# Side-chain substitutions in a nanobody against a bacterial DUF4258 protein

The starting design was a 122-residue nanobody modelled against a bacterial DUF4258 domain-containing protein. All structures and binding effects described here came from computation rather than measurement.

Target sequence: MSRDKKQGHEMGWTTVVWNDDPQDGNIEHVEQHGLTVEEVEHVLSDFDRMEVSRRSGLPIIFGFLPDGRRVAVVIEEFDDSTVYPVTAFEVRV

Starting design: QVQLVESGGGLVQPGGSLRLSCAASGRLAEIFSKLAMAWFRQAPGQGLEAVATIGAFTGYAYYADSVKGRFTISRDNSKNTLYLQMNSLRAEDTAVYYCAAIPIYDGGQDYWGQGTLVTVSS

Predicted complex (target, then binder):
Amino acid sequence: MSRDKKQGHEMGWTTVVWNDDPQDGNIEHVEQHGLTVEEVEHVLSDFDRMEVSRRSGLPIIFGFLPDGRRVAVVIEEFDDSTVYPVTAFEVRV
Amino acid sequence: QVQLVESGGGLVQPGGSLRLSCAASGRLAEIFSKLAMAWFRQAPGQGLEAVATIGAFTGYAYYADSVKGRFTISRDNSKNTLYLQMNSLRAEDTAVYYCAAIPIYDGGQDYWGQGTLVTVSS
């Protein structure tokens, strides 16, 4: 179960789906970790590593923000071009 | 206080089909629609292998290469039940199959069923 859709800057999703529901939406979840929609979209468009979780089988992508923070984004895909970021958090370098 | 219960395993001939079910209860049933769900398997003498995963929010399914095109993961949120339709079964599909729930928002704790044995043998 692997999803190696991007290595370096070769490919990415063209549409990112955001839900602003305060209980179940993904905007609140990423903001609780101190990240903005724009920061998560940056990582989704410019990531350098993608893993398939051995724990869950869901993709986790990794990239750097311009300010140097390293960010992981757990995703679900609607299709090859449309992504739903489930959560995002800063990771140690 | 939280349970996942698999059923539908058994003995089947090569080329046959089985449908596994996994029913959630308790807290997992209450939050079922927010859970990413997966099937894992462990063949004799081997490590645990992710077979298929279905996302909570998109319903998109991810499959191991070894089962792609033969297995279909699905879920019914109204019944709090996860399914694995296994077609064109092969001897190498013999394993204990486990249902897992991954509450991504709740941190790292996964929930697992007890497993159901699938034996593919002529």

Residues are numbered sequentially along each chain, not by an antibody scheme. The nanobody's CDR2 lay along the target strand carrying Glu76, Glu77 and Phe78, with the backbone of binder residues 56 to 58 hydrogen-bonded to Glu76. Binder Thr53 and Tyr62 both rested against target Leu58. CDR3 reached from the target's Arg55, which formed a salt bridge with binder Asp110, to the helix bearing His29. In CDR1, Lys34 paired with target Asp24.

## Step 1: I102H

Ile102, in the binder's CDR3, sat against target Ser56. With histidine there, predicted binding was stronger, and this variant became the working design. His102 kept the serine contact and also reached target Arg55, while binder Ala36 met target Leu58 and Thr53 moved its hydrogen bond from the target backbone at Ser56 to Gly57. A flat, polar ring probably suited this polar loop better than a hydrocarbon did.

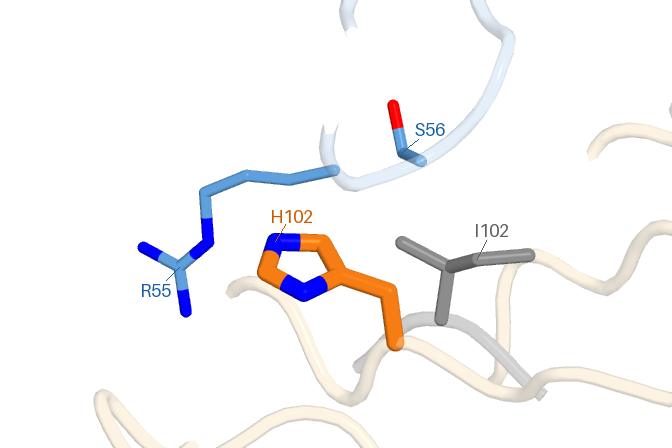
I102H beside target Arg55 and Ser56, with the old side chain in gray, the new one in orange and target residues in blue. Throughout, dashed lines are the polar contacts of just the one model drawn; some don't hold up in repeat predictions, and the text doesn't count them.

## Step 2: A56K

Binder Ala56, whose backbone bonded to target Glu76, was replaced by lysine. The predicted effect was strongly negative. The complex could not be placed reliably, leaving no contacts to interpret. Although a positive charge near a glutamate looks attractive, there may have been too little room for so long a side chain.

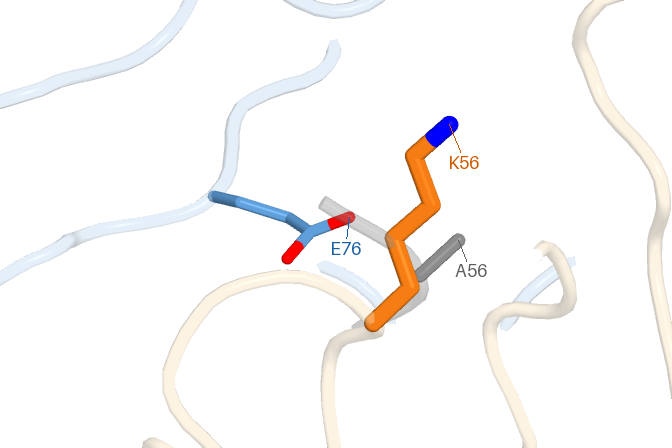
A56K shown with target Glu76.

## Step 3: F57Y

This substitution added a hydroxyl to binder Phe57, which lay against target Glu76, Tyr84 and Val86 and bonded to Glu76 through its backbone. Computed binding was essentially unchanged, so phenylalanine stayed. Tyrosine made the same contacts, and its hydroxyl apparently found no useful partner.

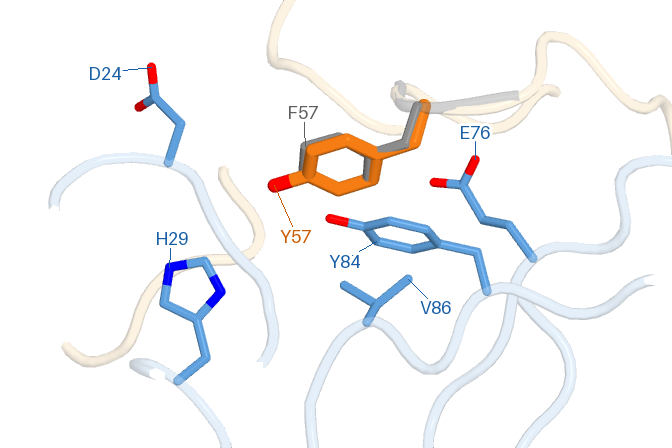
F57Y among target Asp24, His29, Glu76, Tyr84 and Val86.

## Step 4: F57R

The same phenylalanine, on the patch formed by target Glu76, Tyr84 and Val86, was next exchanged for arginine. Predicted affinity decreased, and the variant was set aside. Arg57 gained a salt bridge to target Asp24 and a hydrogen bond to its backbone, but lost Val86. Those polar gains may not have repaid the cost of bringing a charge onto a partly nonpolar surface.

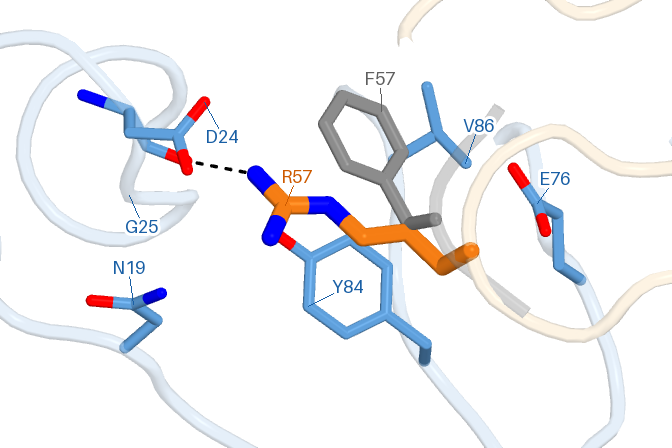
F57R with target residues including Asp24, Glu76, Tyr84 and Val86.

## Step 5: F57I

Isoleucine then took the place of the Phe57 ring beside target Glu76, Tyr84 and Val86. The modelled interface improved, and I57 was carried forward. Ile57 retained the backbone bond and the packing against Glu76 and Tyr84, but no longer touched Val86, so the contacts alone do not explain the gain. A compact, uncharged side chain may simply have fitted more comfortably.

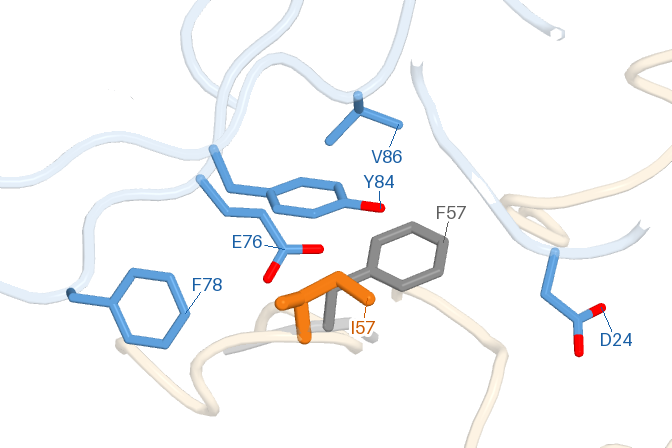
F57I surrounded by target Asp24, Glu76, Phe78, Tyr84 and Val86.

## Step 6: T58S

Binder Thr58 hydrogen-bonded to target Glu76 and the backbone of Glu77, and nestled against both residues and Phe78. When it was trimmed to serine, computed binding went down sharply, and threonine was retained. Ser58 preserved the hydrogen bonds but kept close packing only with Phe78. The missing methyl group probably filled space along the strand and helped orient the hydroxyl.

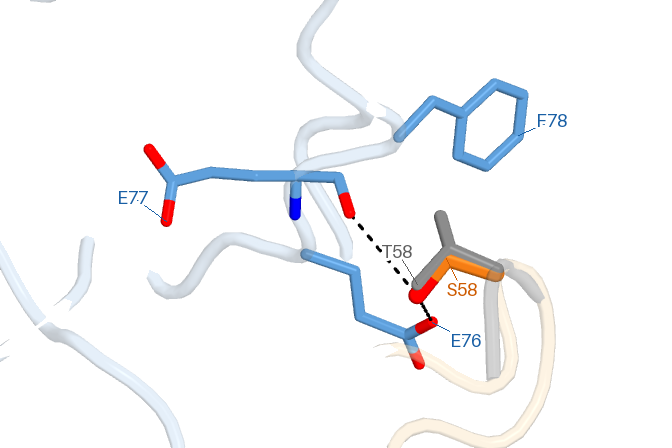
T58S against target Glu76, Glu77 and Phe78.

## Step 7: T53N

Asparagine replaced binder Thr53, which touched target Gly57 and Leu58 and bonded to the Gly57 backbone. Predicted binding was much weaker, and the substitution was dropped. Asn53 still bonded to Gly57 but traded Leu58 for target Met1, and binder Tyr62 lost its bond to the target's Glu77 backbone. The longer, more polar side chain seems to have unsettled the seating of CDR2.

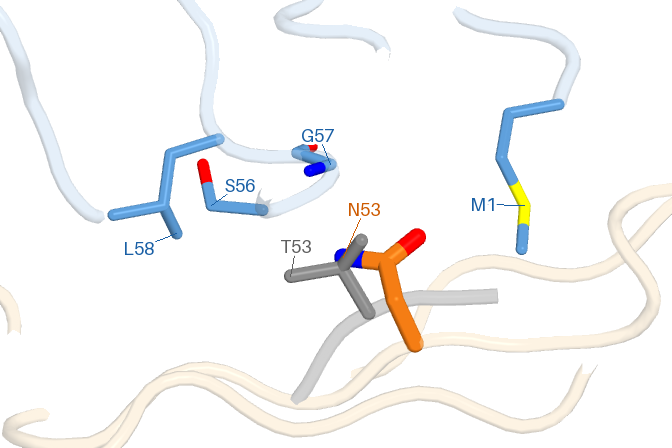
T53N near target Met1, Ser56, Gly57 and Leu58.

## Step 8: D110R

This step reversed the charge of binder Asp110, the salt-bridge partner of target Arg55. A large decrease in predicted affinity followed, so aspartate stayed. Arg110 bonded to the target backbone at Arg54 and Arg55, but the salt bridge was gone, and binder Thr53 and Tyr62 also lost contacts. Setting a positive charge beside these arginines was the likely cost.

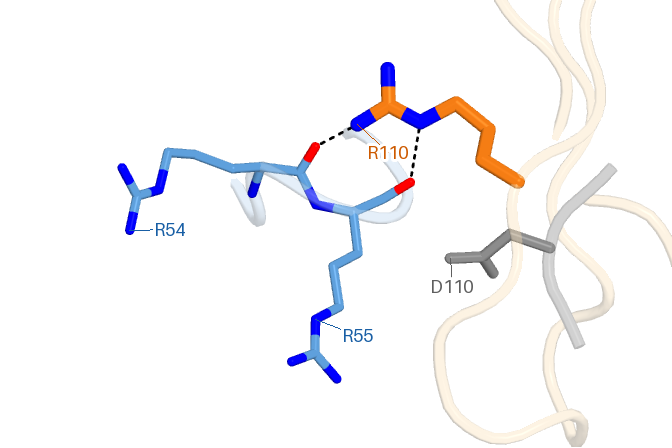
D110R next to target Arg54 and Arg55.

## Step 9: I104A

Binder Ile104, which in the working design leaned on target Val86, was cut back to alanine. The predicted effect was about neutral, and the change was not adopted. Ala104 only grazed target His29 and Val86, while binder Asp106 picked up target His33. Either the isoleucine contributed little or the loop compensated for its removal.

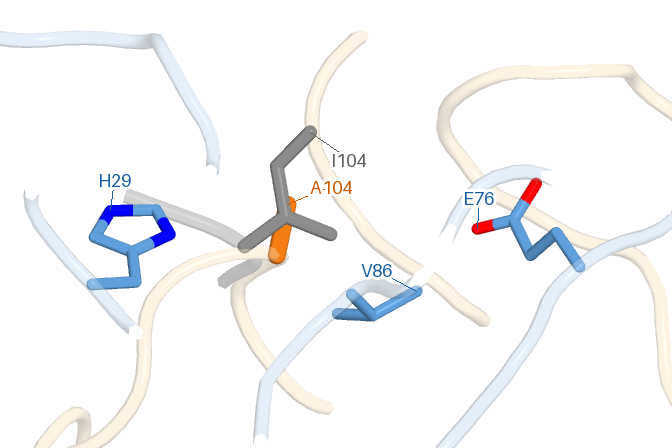
I104A with target His29, Glu76 and Val86.

## Step 10: A36T

In the binder's CDR1, Ala36 touched target Leu58 and was changed to threonine. Computed binding went up, and Thr36 joined His102 and Ile57 in the working design. It contacted the same leucine, while binder Ile104 came away from target Val86. The contacts offer no clear explanation, though a slightly larger side chain may have filled the space beside Leu58 more fully.

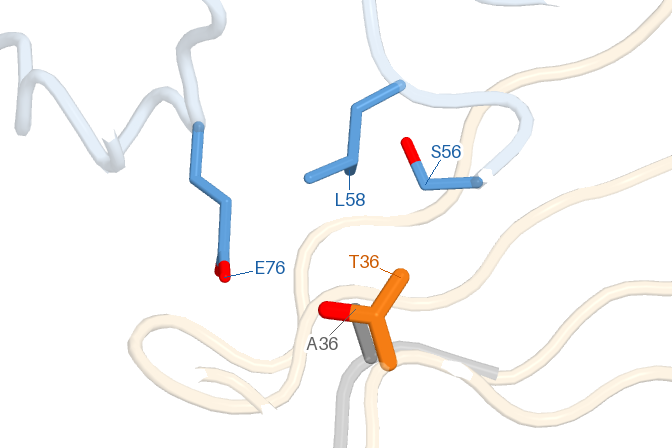
A36T alongside target Ser56, Leu58 and Glu76.

## Step 11: T58V

Valine put a methyl in place of the hydroxyl of binder Thr58, which bonded to target Glu76 and the Glu77 backbone. The modelled interface deteriorated badly, and the variant was discarded. Val58 kept the packing and its own backbone bond, but could make no side-chain hydrogen bonds. Taken with the serine result, this suggested that the site needed both the shape and the hydroxyl of threonine.

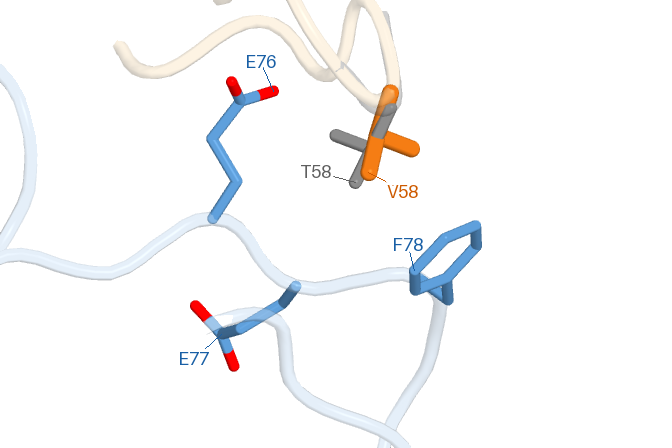
T58V beside target Glu76, Glu77 and Phe78.

## Step 12: T53Y/D106Y

Tyrosines replaced both binder Thr53, seated on target Gly57 and Leu58, and binder Asp106, which touched target His29 and bonded to His33. Predicted binding was far weaker, and neither was kept. Tyr53 left Leu58 and bonded to the target's Arg54 backbone, while Tyr106 merely brushed His29. Binder Tyr62 also lost Leu58 and its bond to the target's Glu77 backbone. The resemblance to T53N pointed toward crowding at position 53, but the two effects could not be separated.

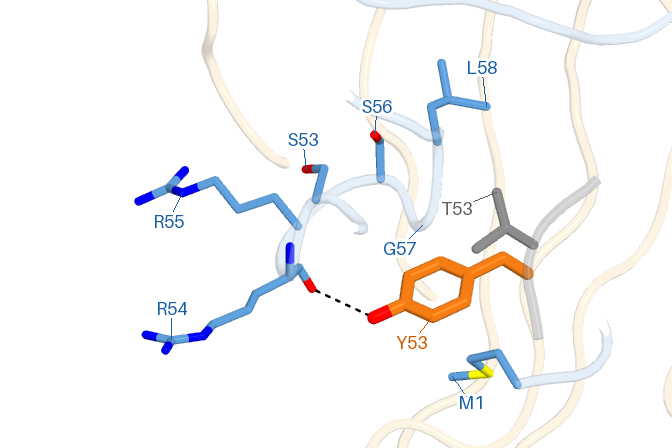
T53Y with target Met1 and the stretch from Ser53 to Leu58.

## Step 13: Y62L

Binder Tyr62 lay across target Met1, Leu58, Pro59 and Glu77, hydrogen-bonding to both the side chain and backbone of Glu77. Changing it to leucine sent computed binding steeply down, so tyrosine remained. Leu62 held only Met1 and Pro59, and new contacts from binder Tyr105 to target His29 and Tyr84 did not compensate. Leucine presumably lacked the reach and the hydroxyl to span this site.

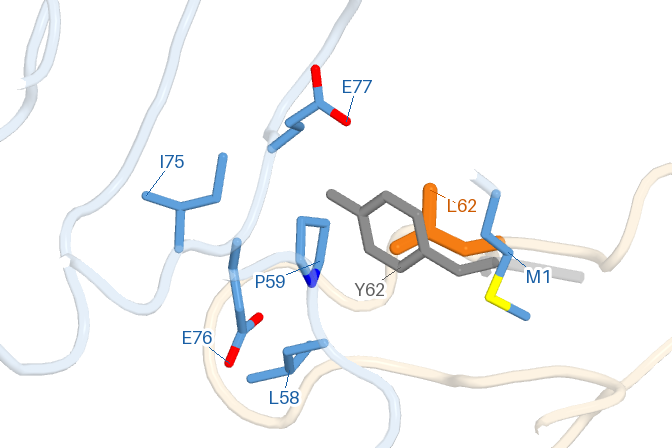
Y62L among target residues including Met1, Leu58, Pro59 and Glu77.

## Step 14: Y62W

Tryptophan was also tried in place of Tyr62, the binder's link between target Leu58, Pro59 and Glu77. Predicted affinity decreased greatly, and the working design stood. No dependable binding arrangement emerged. Aromatic character alone seemed insufficient, perhaps because the bulkier indole could not reproduce tyrosine's hydrogen-bond geometry.

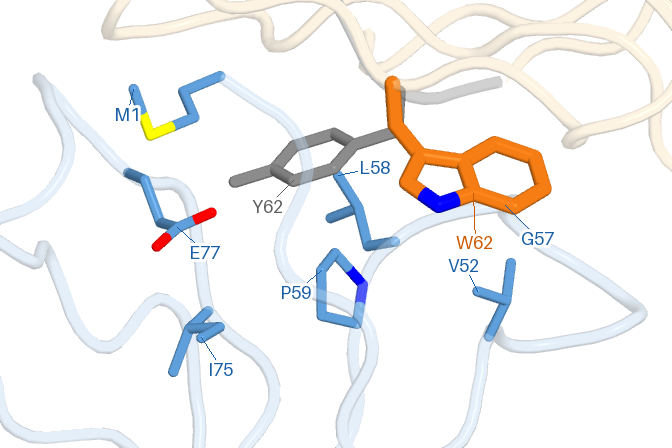
Y62W with nearby target residues including Gly57, Leu58, Pro59 and Glu77.

## Step 15: T36L/I57Y

Binder Thr36, against target Leu58, became leucine, and binder Ile57, against target Glu76 and Tyr84, became tyrosine. Together they had a strongly negative predicted effect and were not carried forward. The modelled complex was too uncertain to read. Earlier steps implied some cost for tyrosine relative to isoleucine, and Leu36 may have crowded target Leu58, but neither share was isolated.

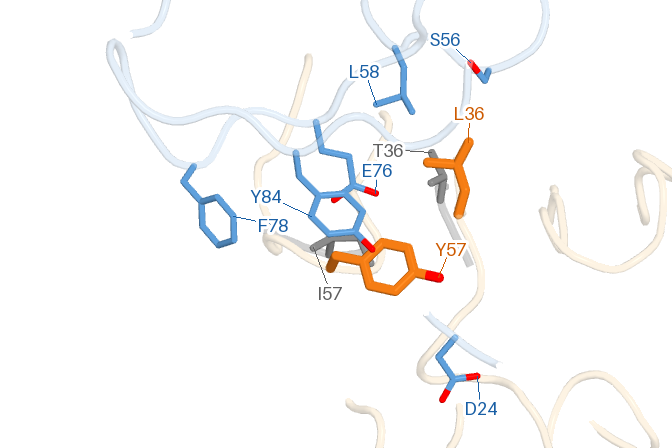
T36L/I57Y with target Asp24, Ser56, Leu58, Glu76, Phe78 and Tyr84.

## Step 16: Y60N/D106L

Asparagine replaced binder Tyr60, which only skimmed target Glu77 and Phe78, and leucine replaced binder Asp106, which contacted target His29 and His33. The modelled interface improved, and both substitutions were kept. Asn60 bonded to the target backbone at Glu77 and Phe78. Leu106 lay against His29 and Gln32 on the target helix, its backbone bonding to His29 and to the backbone of Gln23.

Elsewhere, binder His102 gained a bond to the target's Arg55 backbone, while Thr58 and Tyr62 gave up some hydrogen bonding to target Glu77. A short amide plausibly suited the exposed strand backbone, and leucine the helix surface, but the gain can be assigned only to the pair.

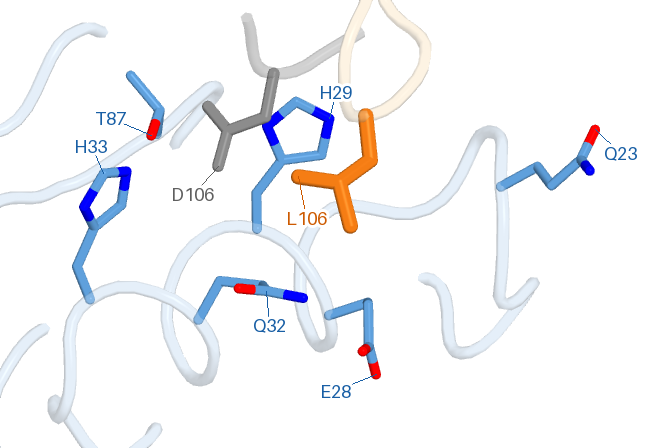
D106L with target residues including Gln23, His29, Gln32 and His33.

## The final design

The best design of the series carried A36T/F57I/Y60N/I102H/D106L, and its predicted binding was far stronger than that of the start.

Final sequence: QVQLVESGGGLVQPGGSLRLSCAASGRLAEIFSKLTMAWFRQAPGQGLEAVATIGAITGNAYYADSVKGRFTISRDNSKNTLYLQMNSLRAEDTAVYYCAAHPIYLGGQDYWGQGTLVTVSS

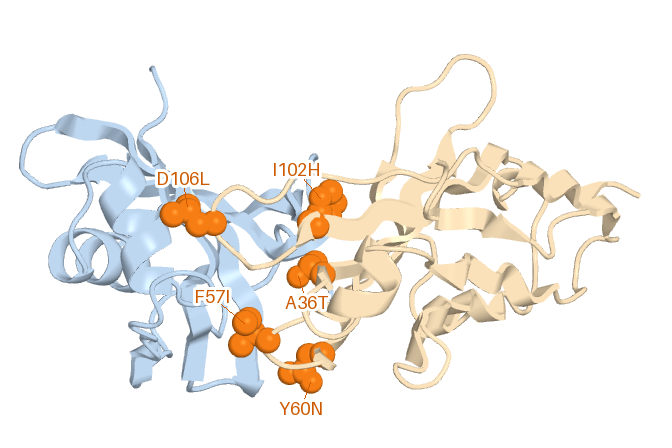
The whole final complex, with the target in pale blue, the binder in pale orange and side chains that differ from the start as orange spheres.

## What this target wants from a binder

The predictions favored a CDR2 fitted closely to the target's Glu76 to Phe78 strand and to Gly57 and Leu58. Binder Thr58 and Tyr62 appeared central, each combining packing with a hydrogen-bonding hydroxyl, and even similar side chains were poor replacements. Around them, the models preferred small residues at 53 and 56, threonine at 36 and a compact hydrophobic side chain at 57.

In CDR3, they favored an acidic residue at 110 opposite target Arg55 and histidine at 102, while bulk at 104 mattered little. Leucine at 106 was favored in combination with asparagine at CDR2 position 60.

The predictions argued against positive charge at binder positions 56, 57 and 110, against enlarging 53, and against giving up either the methyl or the hydroxyl of Thr58.